# Mutating a nanobody against a DUF503 domain-containing protein

Target, a DUF503 domain-containing protein from a Chloroflexota bacterium: MFVACLRLTLAMPENESLKGKRAVVHRLRDRVRQRFPVAVAEIESLDDRRLATIGVACVSNNAAHGHAVLMSIRDFVEDLRLDAELRDVETESLQAF

Starting nanobody, numbered sequentially along its chain: QVQLVESGGGLVQAGGTLKLSCAASGSTSSIDFLAWYRQAPGKQRELVASITYRGRPYYADSVKGRFTISKDNAENTLYLRMNSLKPEDTAVYYCKALVFGGGRSYEYWGQGTQVTVSS

All structures and binding effects described here were predicted by computation, not measured in experiments.

Round 1. L98Y, in CDR3, was computed to be favorable and became the parent. The leucine had packed against target H65, whereas the tyrosine reached both H65 and A68, suggesting that a broad ring covered this helical surface better. Elsewhere, binder F33 gained packing against target H67 and M71, and binder S50 gained a hydrogen bond to H67.

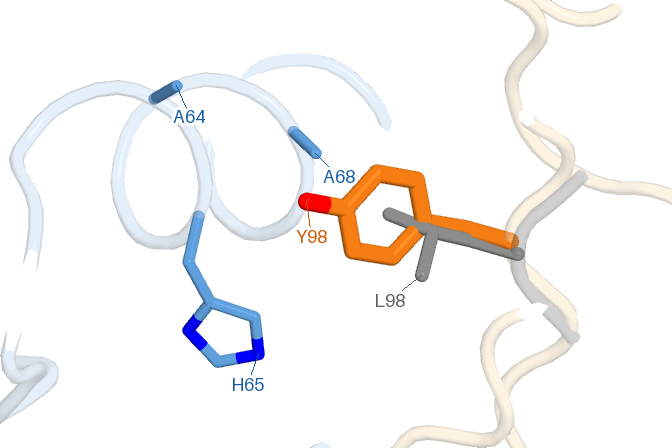
L98Y beside target A64, H65 and A68, with the old side chain in gray, the new one in orange and target residues in blue. Only one of the repeated predictions is pictured each time, with dashes for its possible hydrogen bonds; the text goes by what most predictions agree on, which may be fewer bonds.

Round 2. The CDR2 mutation R54Y was computed to be unfavorable, so the parent stayed. Tyrosine kept the backbone hydrogen bond and packing with target D75, but replaced the arginine's salt bridges to target E78 and D79 with packing and a hydrogen bond at D79 alone. Losing E78 may have mattered, as may the loss of binder Y53's backbone bond to D75.

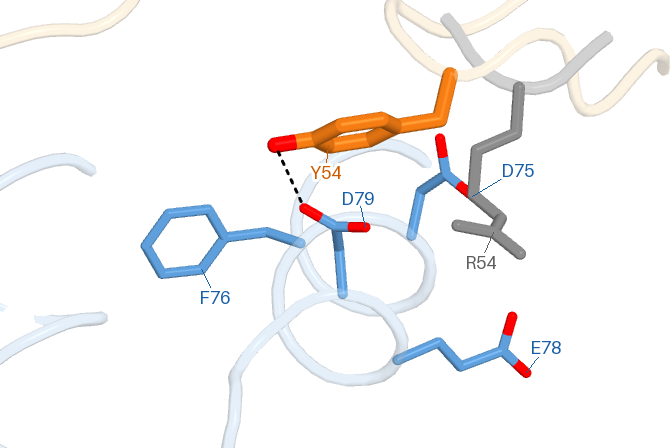
R54Y with target D75, F76, E78 and D79.

Round 3. R56K, also in CDR2, was computed to be unfavorable and was dropped. Arginine had packed against target R74 and formed salt bridges with D75 and E78. Lysine lost these while remaining near R74's like charge, and binder Y53 again lost its backbone bond. Positive charge alone seemed insufficient without arginine's reach and flat guanidinium group.

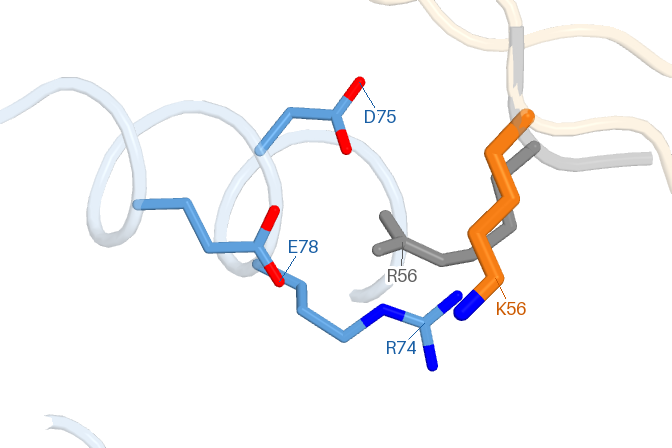
R56K with target R74, D75 and E78.

Round 4. For Y98V in CDR3, the computed effect was unfavorable, and the parent kept its tyrosine. Valine, probably too short to reach target H65 and A68, made no lasting contact. The gains at binder F33 and S50 from round 1 also vanished, though binder Y58 and F100 picked up some packing.

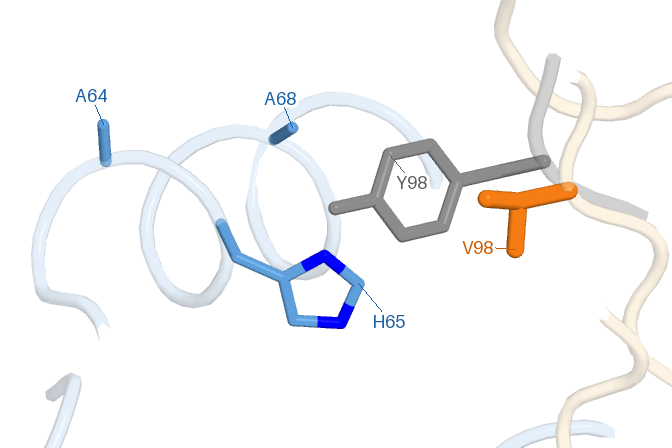
Y98V near target A64, H65 and A68.

Round 5. D32W, in CDR1, was computed to be strongly unfavorable and was discarded. The aspartate had formed a salt bridge with target R35. The variant could not be placed reliably on the target, so lost charge pairing and the indole's bulk were only possible explanations.

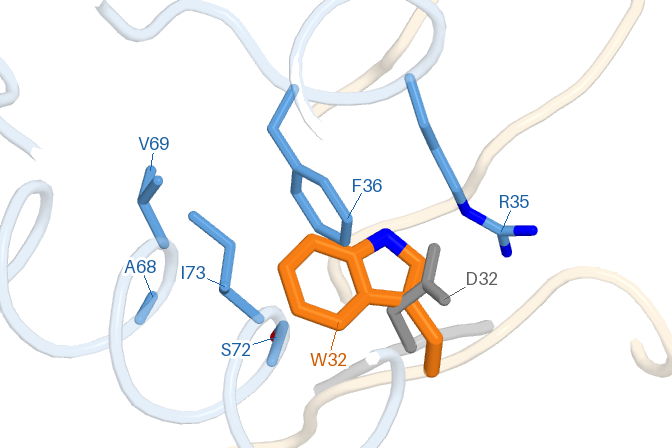
D32W laid onto the parent's pose, with target R35, F36, A68, V69, S72 and I73.

Round 6. The CDR2 mutation Y53R was computed to be favorable, giving a new parent. Arginine preserved the backbone hydrogen bond to target D75 but sat near target R35, a like charge. Binder Y98 and E107 gained hydrogen bonds to target H65, while binder S105 lost its own and binder F100 lost packing on target A68. These mixed changes did not clearly explain the improvement.

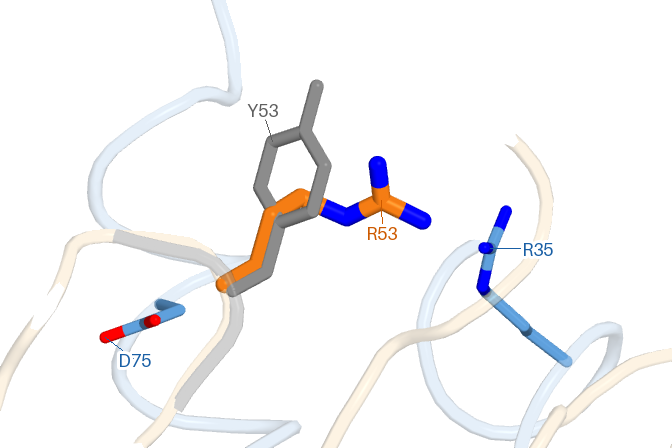
Y53R with target R35 and D75.

Round 7. T52S, in CDR2, was computed to be roughly neutral and was not adopted. Serine kept the hydrogen bond to target D75 but gave up threonine's packing on M71 and D75, and binder Y98 lost its bond to target H65. The hydroxyl therefore appeared more useful than the methyl group.

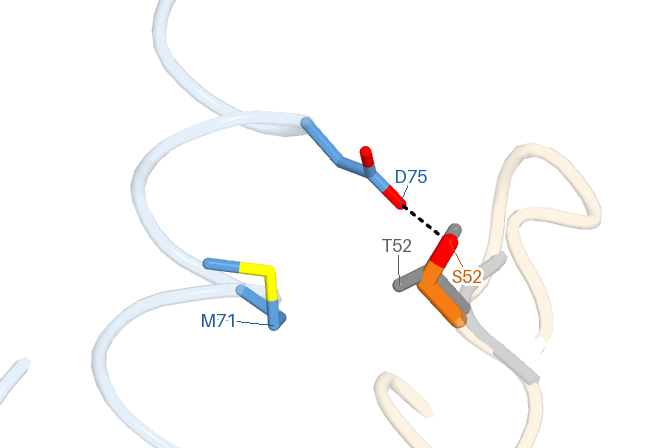
T52S with target M71 and D75.

Round 8. G103L in CDR3 was computed to be highly unfavorable, leaving the parent in place. The glycine had made backbone-to-backbone hydrogen bonds with target Q34 and R35. No trustworthy complex emerged with leucine, perhaps because such a close approach left no room for a side chain.

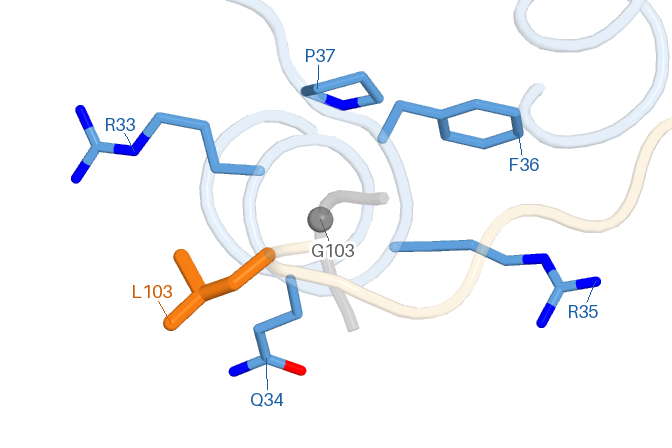
G103L with target R33, Q34, R35, F36 and P37.

Round 9. One position earlier, G102I was computed to be strongly unfavorable and was rejected. This glycine's backbone had bonded to the backbone of target Q34, and the variant's placement was uncertain. Isoleucine branches at its beta carbon, which may have restricted the loop's conformation.

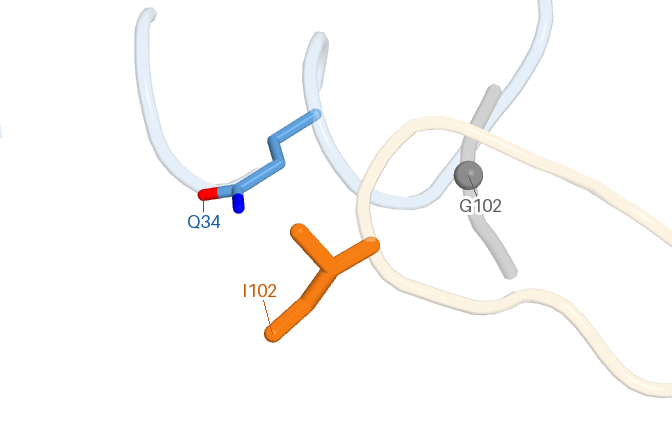
G102I with target Q34.

Round 10. F33Y/S50Y/R104E, spanning all three CDRs, was computed to be unfavorable and was set aside. Binder Y33 kept packing on target A68 but exchanged H67 and M71 for packing and a hydrogen bond at H65. Binder Y50 retained the bond to H67 and also packed on A68, while position 104 stayed marginal, near target R35. Binder Y98 lost its A68 packing and H65 bond, so the rings may have competed for space, but no single mutation could be blamed.

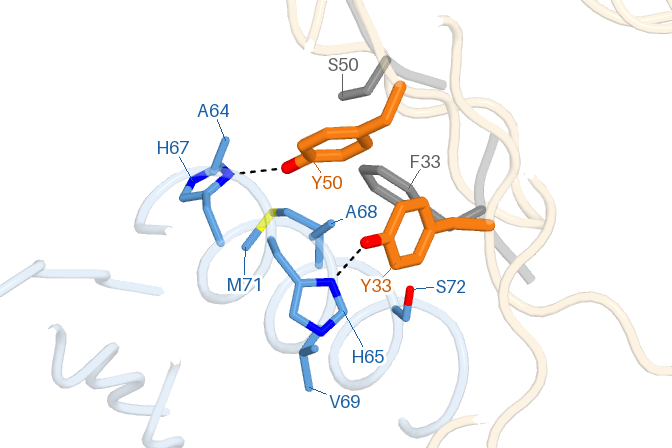
F33Y and S50Y with target A64, H65, H67, A68, V69, M71 and S72.

Round 11. Together, the CDR2 mutations T52S/R54H/Y58D were computed to be favorable, and all three entered the parent. Binder S52 kept the hydrogen bond to target D75 without threonine's packing. Binder H54 retained its D75 contacts, packed on target E78, and replaced the salt bridges with hydrogen bonds to both E78 and D79. Binder D58 hydrogen-bonded to target H67, where tyrosine had packed. Binder F100 regained target A68 and binder S105 regained H65, while binder F33 and S50 lost H67 and Y98 lost its H65 bond. T52S alone had been neutral, which pointed toward the other two mutations or the combination.

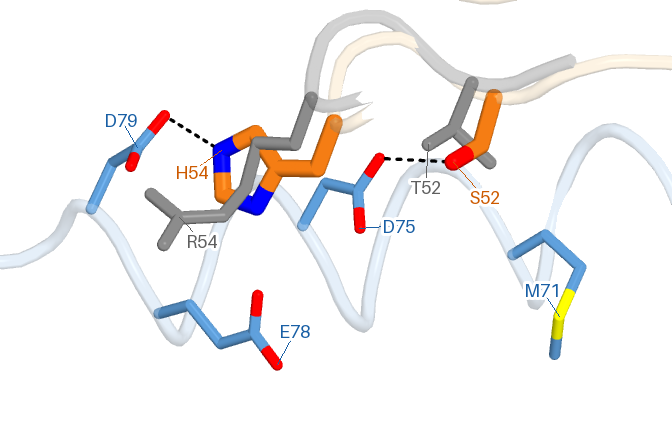
R54H and T52S with target M71, D75, E78 and D79.

Round 12. F100Y, in CDR3, was computed to be unfavorable and was not kept. Phenylalanine had packed on target F36, A68, V69 and S72. Tyrosine held F36 and V69 but traded A68 and S72 for R35 and P37. The added hydroxyl probably fitted this largely nonpolar site poorly, shifting the ring away from A68.

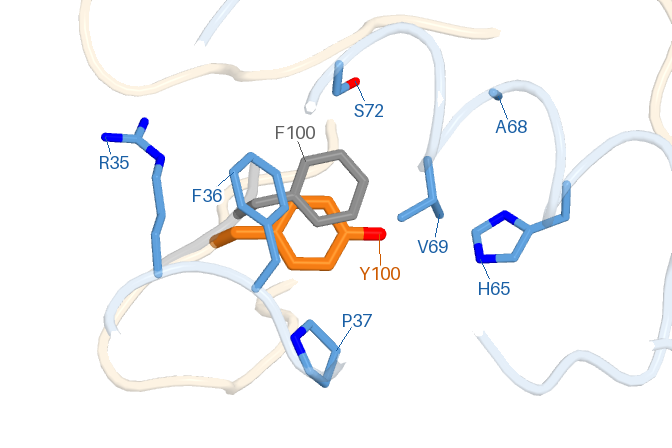
F100Y with target R35, F36, P37, H65, A68, V69 and S72.

Round 13. With S52F in CDR2, the computed effect was strongly unfavorable, so serine remained. The ring packed on target A68 and M71 but could not hydrogen-bond to D75. Binder F33 lost M71 and binder F100 lost A68, suggesting that the new ring displaced existing packing.

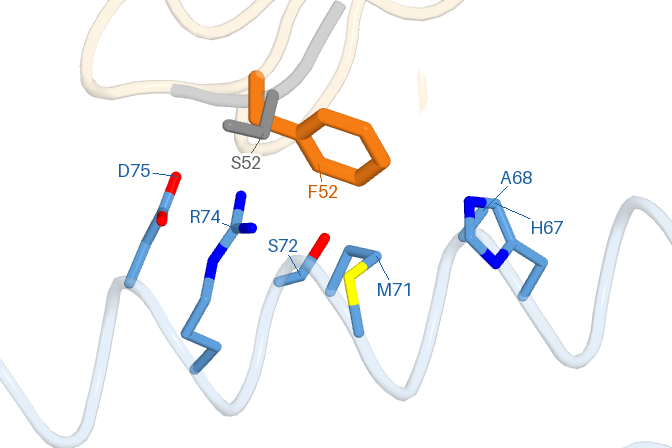
S52F with target H67, A68, M71, S72, R74 and D75.

Round 14. The CDR3 combination F100Q/G103D/E107L was computed to be highly unfavorable and was discarded. It replaced the ring lying against target F36, the glycine bonded to target Q34 and R35, and a glutamate that only grazed target H65. No dependable binding pose was predicted. Either of the first two mutations was a plausible cause, but their effects were not separated.

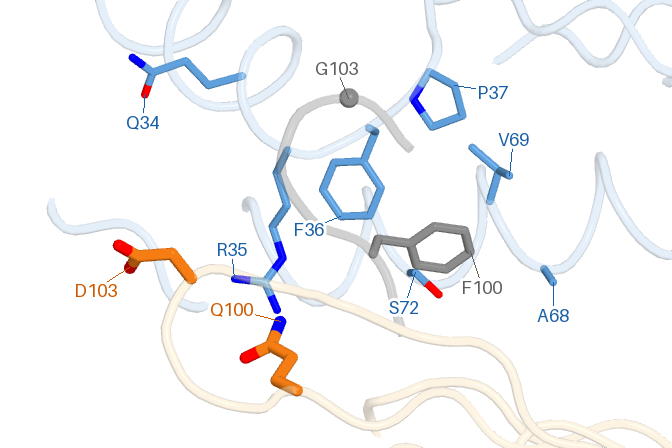
F100Q and G103D laid onto the parent's pose, with target Q34, R35, F36, P37, A68, V69 and S72.

Round 15. G102E in CDR3 was computed to make little difference, and the parent was retained. Glutamate preserved the backbone bond to target Q34 and added no contact. Glycine was thus not essential here, and the trouble in round 9 more likely came from isoleucine's branching or hydrophobicity.

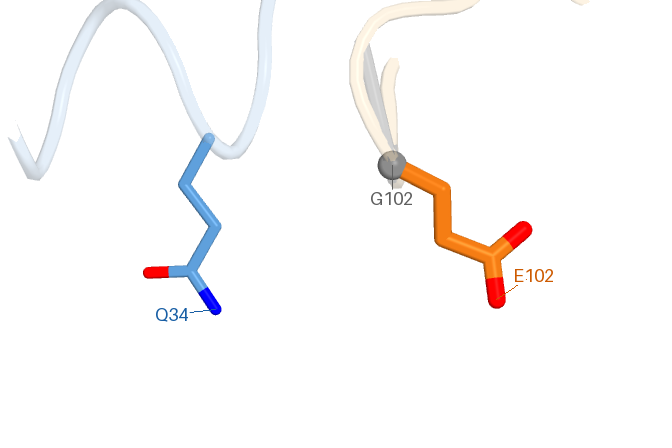
G102E with target Q34.

Round 16. The CDR3 mutation G103K was computed to be strongly unfavorable and was dropped. Lysine lost the backbone bonds to target Q34 and R35 and made no persistent contact. R35's backbone switched partners from binder G101 to G102, and binder S105 lost its bond to target H65. As with leucine, a side chain here appeared to disrupt the close backbone pairing.

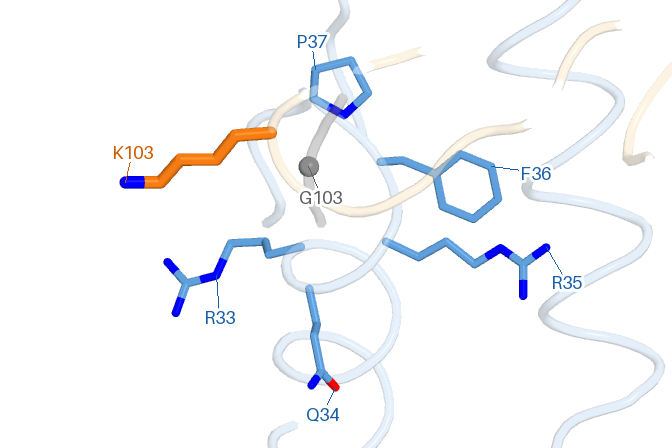
G103K with target R33, Q34, R35, F36 and P37.

The best design overall was the parent from round 11, carrying T52S/Y53R/R54H/Y58D/L98Y. It was computed to be far more favorable than the start, with a confidently predicted interface.

Final nanobody: QVQLVESGGGLVQAGGTLKLSCAASGSTSSIDFLAWYRQAPGKQRELVASISRHGRPDYADSVKGRFTISKDNAENTLYLRMNSLKPEDTAVYYCKAYVFGGGRSYEYWGQGTQVTVSS

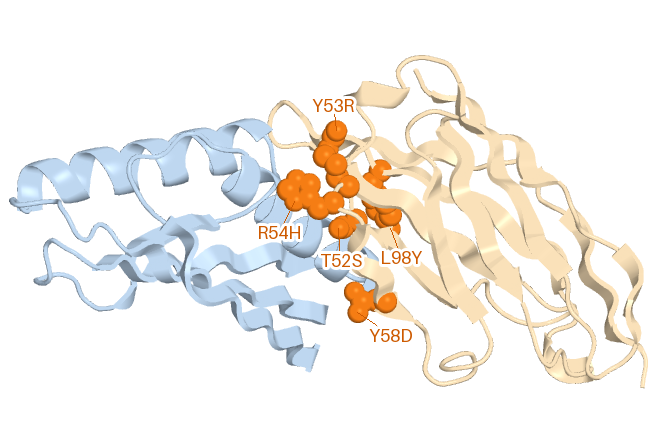
The final complex, with the target in pale blue, the binder in pale orange and side chains that differ from the start as orange spheres.

Against target Q34 and R35, the predictions favored backbone pairing through binder residues 101 to 103, with glycine at 103 and an aspartate at 32 to meet R35's charge. Position 102 accepted glycine or glutamate. The target surface formed by F36, H65, A68, V69, M71 and S72 suited aromatic side chains: phenylalanine at binder 100, tyrosine at 98, and the phenylalanine retained at 33.

At the acidic patch of target D75, E78 and D79, the predictions favored a small hydroxyl side chain at binder 52, arginine at 56, and arginine or histidine at 54, each of which engaged both E78 and D79. Arginine was also preferred to tyrosine at 53, for unclear reasons. Binder D58 offered target H67 a polar partner, though it was never tested alone.

The predictions argued against large rings at binder 32 and 52, tyrosine at 54 or 100, lysine at 56, a short side chain at 98, isoleucine at 102, and replacing the glycine at 103.